# Minibinder mutations against a Leptospiraceae STAS domain protein

The starting design was a 76-residue minibinder with two helices joined by a strongly acidic loop. Its target was a STAS domain-containing protein from a Leptospiraceae bacterium, possibly a single domain of the full protein. The modelling could not place the binder on it with confidence, so there were no reliable contacts to begin from. Structures and binding effects alike are computed predictions rather than measurements.

Target sequence: MAINNLKVDEFEVETTLNKSVLELKFRGSIHAANPEEFMQPFFDDIINEALSRKLSLKCDFVELEYMNSASIPPLIHLLRQLAENEINGDFIYDSSRKVQTASFRALDVIARKSDYTNVKGV

Starting binder: NEALEKIKKNFKYFAKLFDVFQEKMIRIEKEEKEDDDDDDEEKIIAILSEKILDRFIEAIEEYVDLEEKLKKEEEQ

Co-folded model of the target and the binder:
């Protein structure tokens, strides 16, 4: 269960292994101009771990207060990596928040291209 | 090359507009019902946010489609 968390400024991702599901809980706000510089290496590590241990992924964004549009390409790459590697992945967001609904509709467009990926409002 | 740069530029343009409207939506959400003084501004922002989201989705699809096409060409 030694999978690293991520913390950059006020943005954090807490990782938890629950049986065969690797849970990523996103919190805080992403304001960095080039967030791919920390998000992409972190997601690469997550994908490698999921492959080696045959895990599925659950990304919980409910507590994420803000993410800028520069953060969307790294999330798209994560969705594509999940699909390419046939790893089941669920993105969960708070559909009662207009900010999250707008952002995650964009990600849902990409997720719907694969049976392995899903974006769901709760 | 020129097509790729045009698609990237279009994506960045709508992504930046989307950021602006997201910041306004956060402000509205936090001030919920506290300030009921400008219904017209809220309606305009909501309409623009939907239009910007639609264009942002189109730009994303073009970006993803181009990346997939280039990836297939590299495999040949």
């Amino acid at each position: 269960m030694a999978i690293n968390n991520l913390k950059v400024d006020e943005f954090e991702v807490e990782t938890t292994l629950n049986k065969s599901v690797l849970e990523l809980k996103f919190r805080g706000s992403i304001h960095a101009a080039n967030p791919e510089e920390f998000m992409q290496p972190f997601f690469d590590d997550i994908i490698n771990e999921a492959l080696s241990r045959k895990l599925s992924l659950k990304c919980d964004f409910v507590e994420l207060e803000y993410m800028n549009s520069a953060s969307i390409p790294p999330l798209i790459h994560l969705l594509r990596q999940l699909a390419e590697n046939e790893i089941n992945g669920d993105f969960i967001y708070d559909s009662s928040r207009k900010v999250q609904t707008a952002s995650f509709r964009a990600l849902d467009v990409i997720a719907r291209k694969s049976d392995y990926t899903n974006v769901k409002g709760v | 090359n020129e097509a790729l740069e045009k698609i990237k530029k279009n994506f960045k343009y709508f992504a930046k507009l989307f950021d602006v409207f997201q910041e306004k939506m956060i402000r509205i959400e936090k001030e919920e019902k506290e300030d009921d003084d400008d219904d017209d501004e809220e309606k305009i922002i909501a309409i623009l946010s939907e239009k910007i989201l639609d264009r942002f989705i189109e730009a994303i699809e073009e970006y993803v489609d181009l990346e997939e096409k280039l990836k297939k060409e590299e495999e040949q």

Each candidate was made from the current lead, initially the starting design, and compared with it. All mutations are in the binder, and target residues are identified as such.

## I57V

I57V shortened an isoleucine in the second helix, which had no established partner. The variant's affinity was estimated to be close to that of the current lead, and it was not kept. Removing a methyl group left the placement just as uncertain.

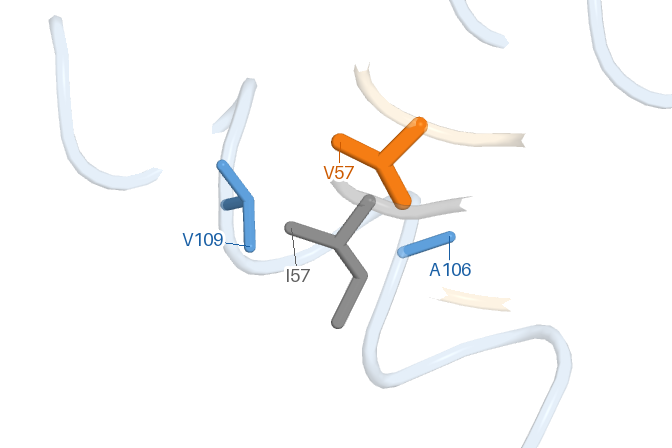
I57V is shown near target A106 and V109, with the old side chain gray, the new one orange and target residues blue, as in all the close-ups. Dashes in these pictures mark polar contacts in a single prediction; the text counts only contacts that most of the models share.

## E34S/E68D

E34S removed a charge from the loop, while E68D shortened an acid in the second helix. Neither glutamate had a known contact. Predicted affinity held at the lead's level, and the pair was set aside. The binder still had no dependable position.

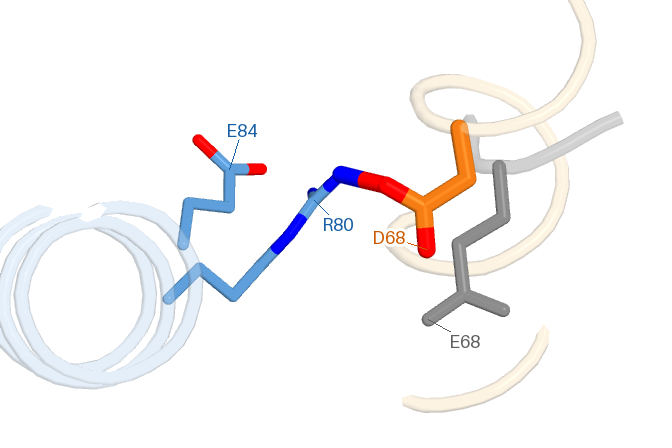
E68D is shown with target R80 and E84.

## F18P/V64D

F18P put proline in the first helix and V64D put an acid in the second, replacing hydrophobic residues without assigned partners. The predicted direction for binding was downward, so both were dropped. No clear pose emerged. Proline disrupts helical hydrogen bonding and aspartate is a poor helix former, so either could have contributed.

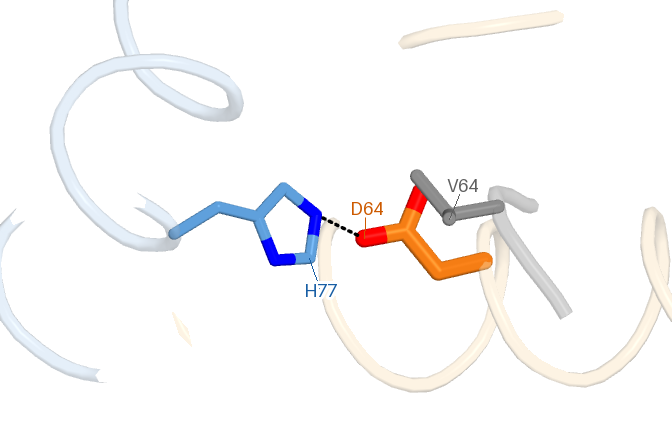
V64D is shown with target H77, with the old binder laid onto the new pose.

## D19L/L53V

D19L replaced an acid in the first helix with leucine, and L53V shortened a leucine in the second. Neither original residue had a reliable contact. This form was predicted to grip the target less tightly than the lead and was discarded. Its placement remained unresolved, leaving no contacts to explain the loss.

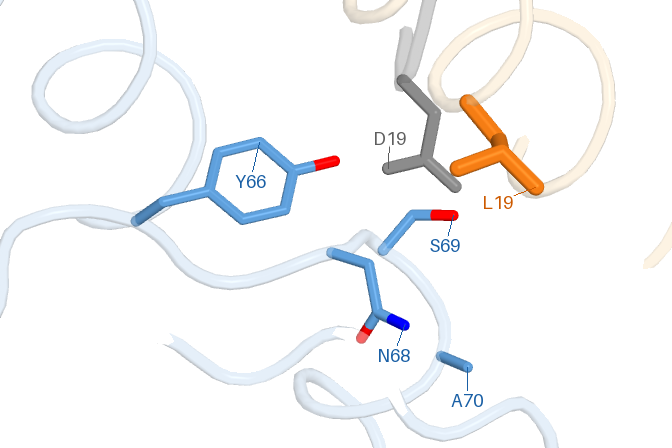
D19L is shown with target Y66, N68, S69 and A70.

## K16Y

K16Y exchanged a first-helix lysine, with no identified partner, for an aromatic ring. Estimated affinity stayed near that of the lead, which was retained. The tyrosine did not settle the binder onto a site.

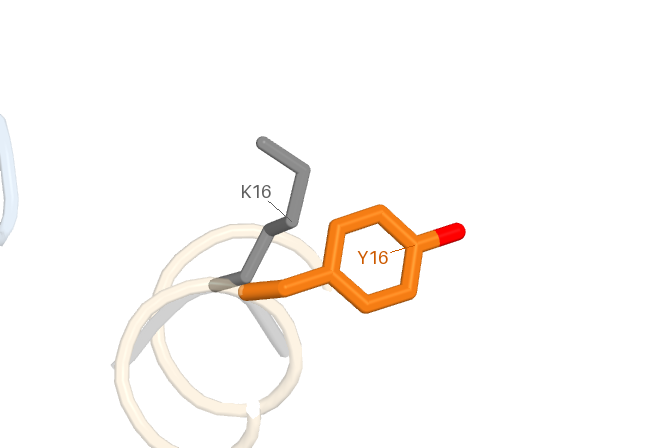
K16Y is shown with no target residue close enough to draw.

## E23R

E23R reversed the charge of a first-helix glutamate whose contacts were undetermined. Relative to the lead, affinity was predicted to be maintained, and the mutation was not adopted. The pose was still uncertain.

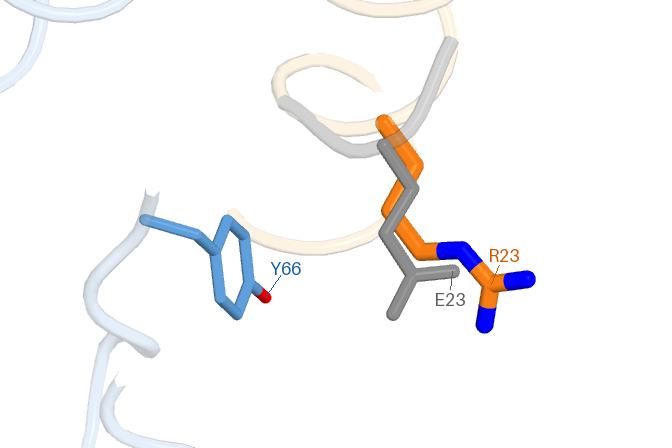
E23R is shown with target Y66.

## E67N

E67N neutralized a glutamate late in the second helix, also without a known partner. Computed binding moved in neither direction, so the lead stayed. The amide brought no convincing placement.

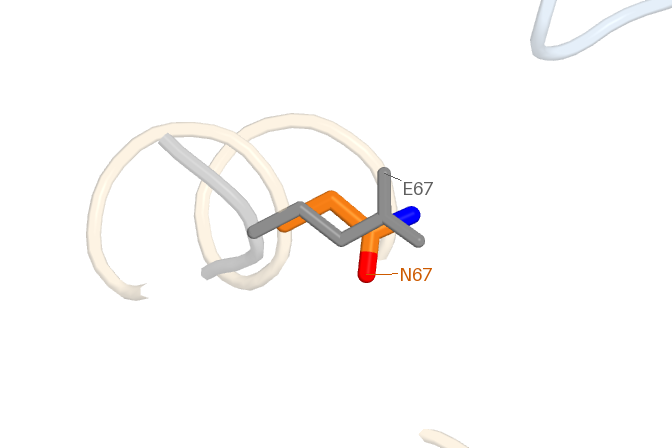
E67N is shown with the old binder laid onto the new pose and no target residue near enough to draw.

## I57W

I57W put a bulky indole in place of the second-helix isoleucine, still without defined contacts. This form was expected to hold the target about as tightly as the lead and was not kept. Extra bulk, like the earlier trimming, left the binder without a definite site.

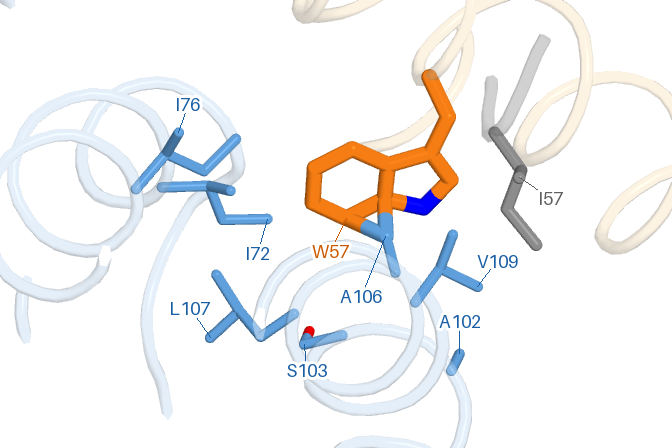
I57W is shown with target I72, I76, A102, S103, A106, L107 and V109.

## E23K/I26R

E23K/I26R placed positive charges about a turn apart on the first helix, where neither old residue had an established contact. The variant's estimated affinity was similar to the lead's, and it was passed over. These charges did not resolve the pose either.

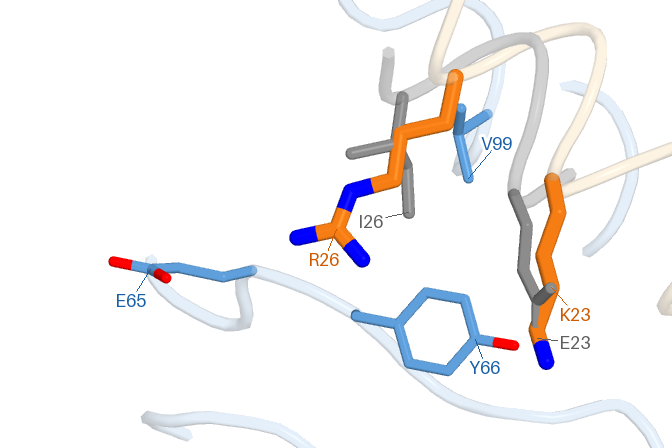
E23K and I26R are shown with target E65, Y66 and V99.

## K12N/I26F

K12N replaced a lysine with a short amide, and I26F replaced an isoleucine with an aromatic ring. Both sat in the first helix without assigned partners. Predicted affinity increased, and this candidate became the current lead.

The binder now had a credible pose. F26 lay against E65 and Y66 in a target loop, while N12 made no consistent contact. A flat ring may suit the tyrosine and the aliphatic part of the glutamate better than isoleucine or arginine did. However, neither mutation was tried alone, so the gain belonged to the pair.

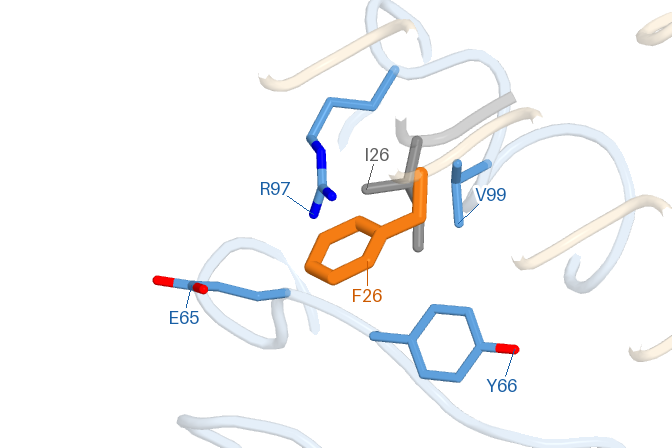
I26F is shown with target E65, Y66, R97 and V99.

## F11R

F11R replaced a first-helix phenylalanine that rested on target P73. The predicted trend in binding was upward, and the mutation was carried forward.

R11 had no lasting contact, but binder F56 took up packing against target P73. Binder E29 also lost its hydrogen bonds to the backbone of target K98 and V99. Removing the ring may have let the second helix settle differently, although the contacts did not clearly explain the gain.

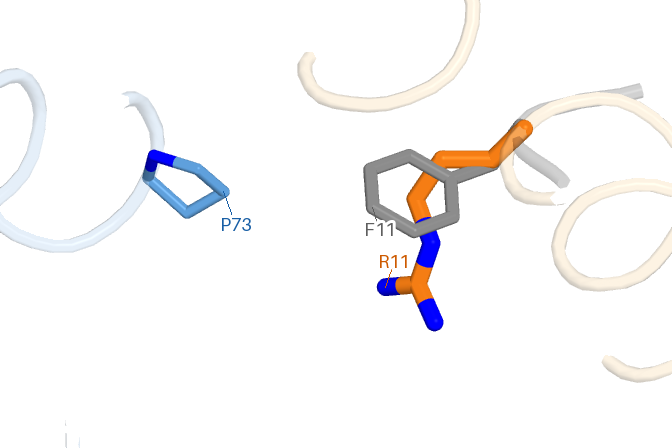
F11R is shown with target P73.

## A15P

A15P changed a first-helix alanine whose backbone hydrogen-bonded to target S69. The proline form was predicted to grip far less tightly than the lead and was rejected.

The binder no longer had a reliable pose. Proline lacks a backbone amide hydrogen and tends to bend helices, so it probably distorted the segment that met target S69.

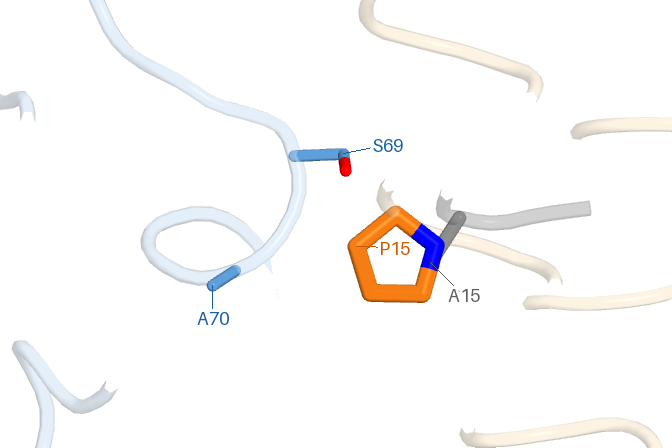
A15P is shown with target S69 and A70.

## M25Q/V64A

M25Q changed a first-helix methionine that packed against target K98 and V99. V64A shortened a second-helix valine that only grazed target R80. The variant's affinity was estimated to be much higher than the lead's, and it became the new lead.

Q25 kept the methionine's partners, while A64 had no persistent contact. Binder E29 regained its hydrogen bonds to the backbone of target K98 and V99, and binder F18 picked up target I72. Binder F56 lost its contact with target I72, and binder E61 its salt bridge to target K113.

Glutamine has a similar reach to methionine, with a polar tip that may better suit this charged patch. Alanine favors helices more than valine or the aspartate tried earlier. Either change could have helped, and their effects were not separated.

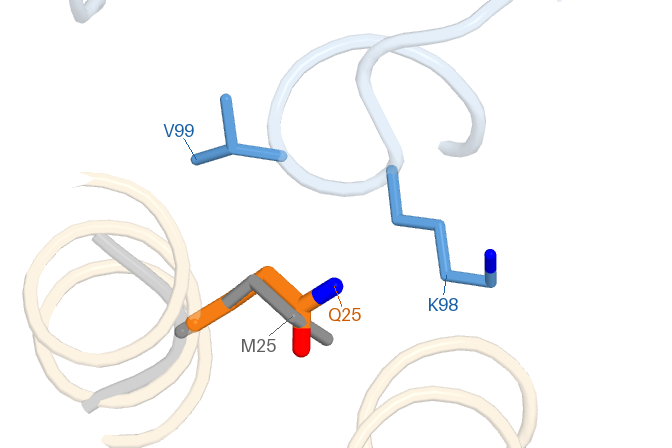
M25Q is shown with target K98 and V99.

## E29M/E61L

E29M/E61L made an acid on each helix hydrophobic. Binder E29 had formed a salt bridge with target R97, hydrogen-bonded to the backbone of target K98 and V99, and packed on that valine. Binder E61 had paired with target R80. Predicted affinity fell sharply against the lead, and both mutations were dropped.

M29 found no stable partner, and L61 merely brushed target R80. Binder F26, F56 and I57 gained packing on target H31, I72 and A106, respectively. Binder F18, E23 and Q25 lost theirs on target I72, Y66 and K98. The new packing apparently could not replace carboxylates matched to arginines and backbone amides, though each mutation's share of the loss was unknown.

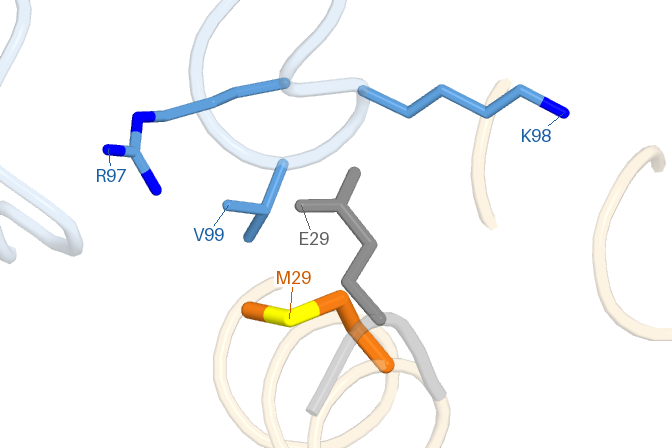
E29M is shown with target R97, K98 and V99.

## L53V

L53V, this time alone, shortened a second-helix leucine that touched target I72, A102, S103 and A106. Computed binding moved strongly upward, and the candidate took over as the lead.

V53 touched only target A102. Meanwhile, binder F18 gained packing on target N68, binder E50 reached target R105, and binder F56 shifted from target P73 to I72. Packing was lost between binder D19 and target S69, and between binder E42 and target K98.

Leucine may have been too large here, with valine letting neighboring residues seat better. The earlier loss with D19L/L53V could have reflected the change at position 19 or the lack of a settled pose in that background.

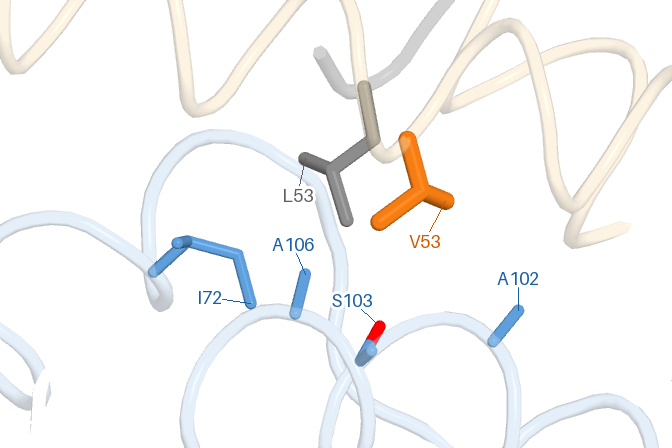
L53V is shown with target I72, A102, S103 and A106.

## I57M

I57M put a flexible, unbranched chain in place of the second-helix isoleucine, which now packed against target I72, I76 and A106. This form was expected to hold the target less tightly than the lead and was not kept.

M57 retained target I72 and A106 but exchanged I76 for S103, and binder E61 lost its salt bridge to target R80. Isoleucine's shape probably fitted this hydrophobic patch better. Valine and tryptophan had been neutral here, but before the binder had a defined pose.

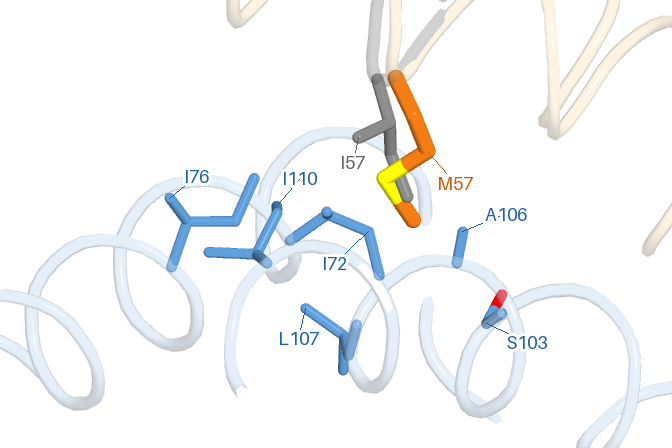
I57M is shown with target I72, I76, S103, A106, L107 and I110.

## Q22V/I57V

Q22V removed a first-helix glutamine that packed on target Y66 and V99 and hydrogen-bonded to the latter's backbone. I57V trimmed the isoleucine resting on target I72, I76 and A106. The variant's estimated affinity was far below the lead's, and it was discarded.

The binder could no longer be placed with confidence. Valine cannot reproduce glutamine's reach or side-chain hydrogen bond, and it fills less space than isoleucine. Both helices may have lost an anchor, but neither mutation was tested alone on this lead.

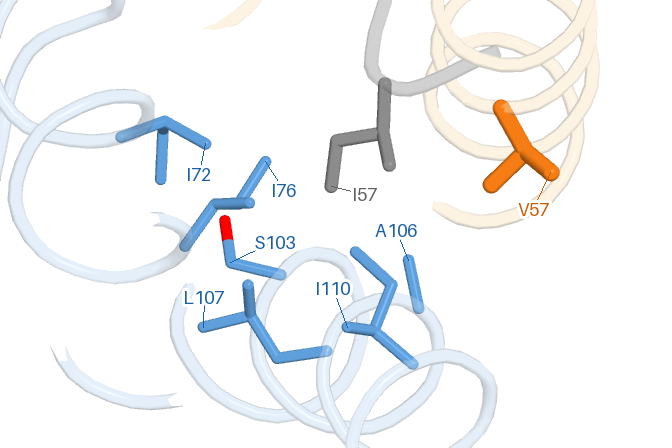
I57V is shown with target I72, I76, S103, A106, L107 and I110, with the variant laid onto the earlier design's pose.

## E67D

E67D shortened a second-helix glutamate that had no regular contact with the target. Affinity was predicted to be essentially unchanged, and the lead was retained. D67 likewise had no steady partner. Together with E67N, this suggested a tolerant position outside the interface.

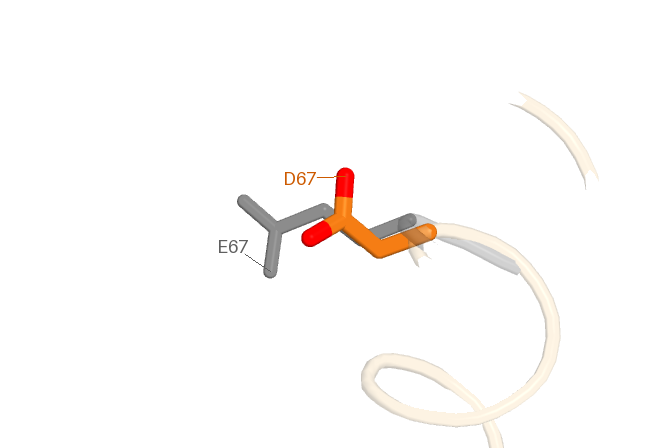
E67D is shown with no target residue close enough to draw.

## The resulting design and what the target favors

The best design overall was the L53V candidate, carrying F11R/K12N/M25Q/I26F/L53V/V64A. It had a confidently modelled interface and was predicted to bind far better than the starting design.

Final binder: NEALEKIKKNRNYFAKLFDVFQEKQFRIEKEEKEDDDDDDEEKIIAILSEKIVDRFIEAIEEYADLEEKLKKEEEQ

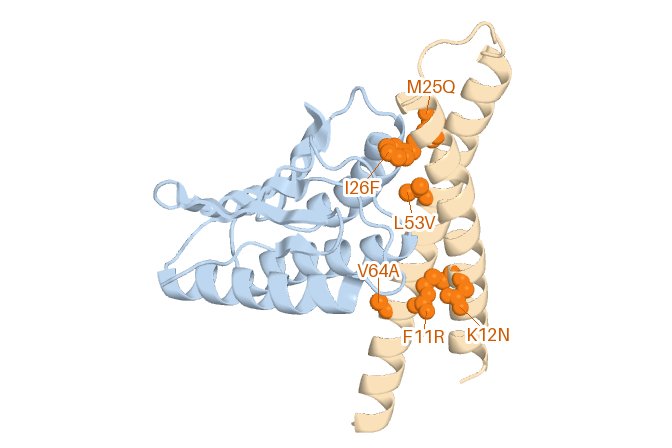
The final complex is shown with the target pale blue, the binder pale orange and the side chains that differ from the start as orange spheres.

The predictions favored a hydrophobic center with carefully sized side chains. Binder F18 packed on target N68, S69 and I72, and binder F56 also met that serine and isoleucine. Binder I57 covered target I72, I76 and A106, while binder I60 rested on target P73 and I76. Once the pose was established, valine was preferred to leucine at binder position 53, against target A102, and isoleucine to methionine at 57.

Along the first helix, the favored design combined polar groups with an aromatic ring. Binder D19 and the backbone of A15 hydrogen-bonded to target S69. Binder Q22 and E29 reached the backbone around target V99, with Q25 packed alongside and F26 against target E65 and Y66.

Acids matched the site's basic rim: binder E29 paired with target R97, binder E50 and D54 with target R105, and binder E61 with target R80 and K113. Several of these assignments rested on the modelled structure or on paired mutations alone.

The predictions argued against proline in the first helix, against replacing the polar anchors with hydrophobic residues, and against adding bulk simply to touch more of the target. They favored keeping those anchors and sizing the central side chains so that both helices could sit against the target together.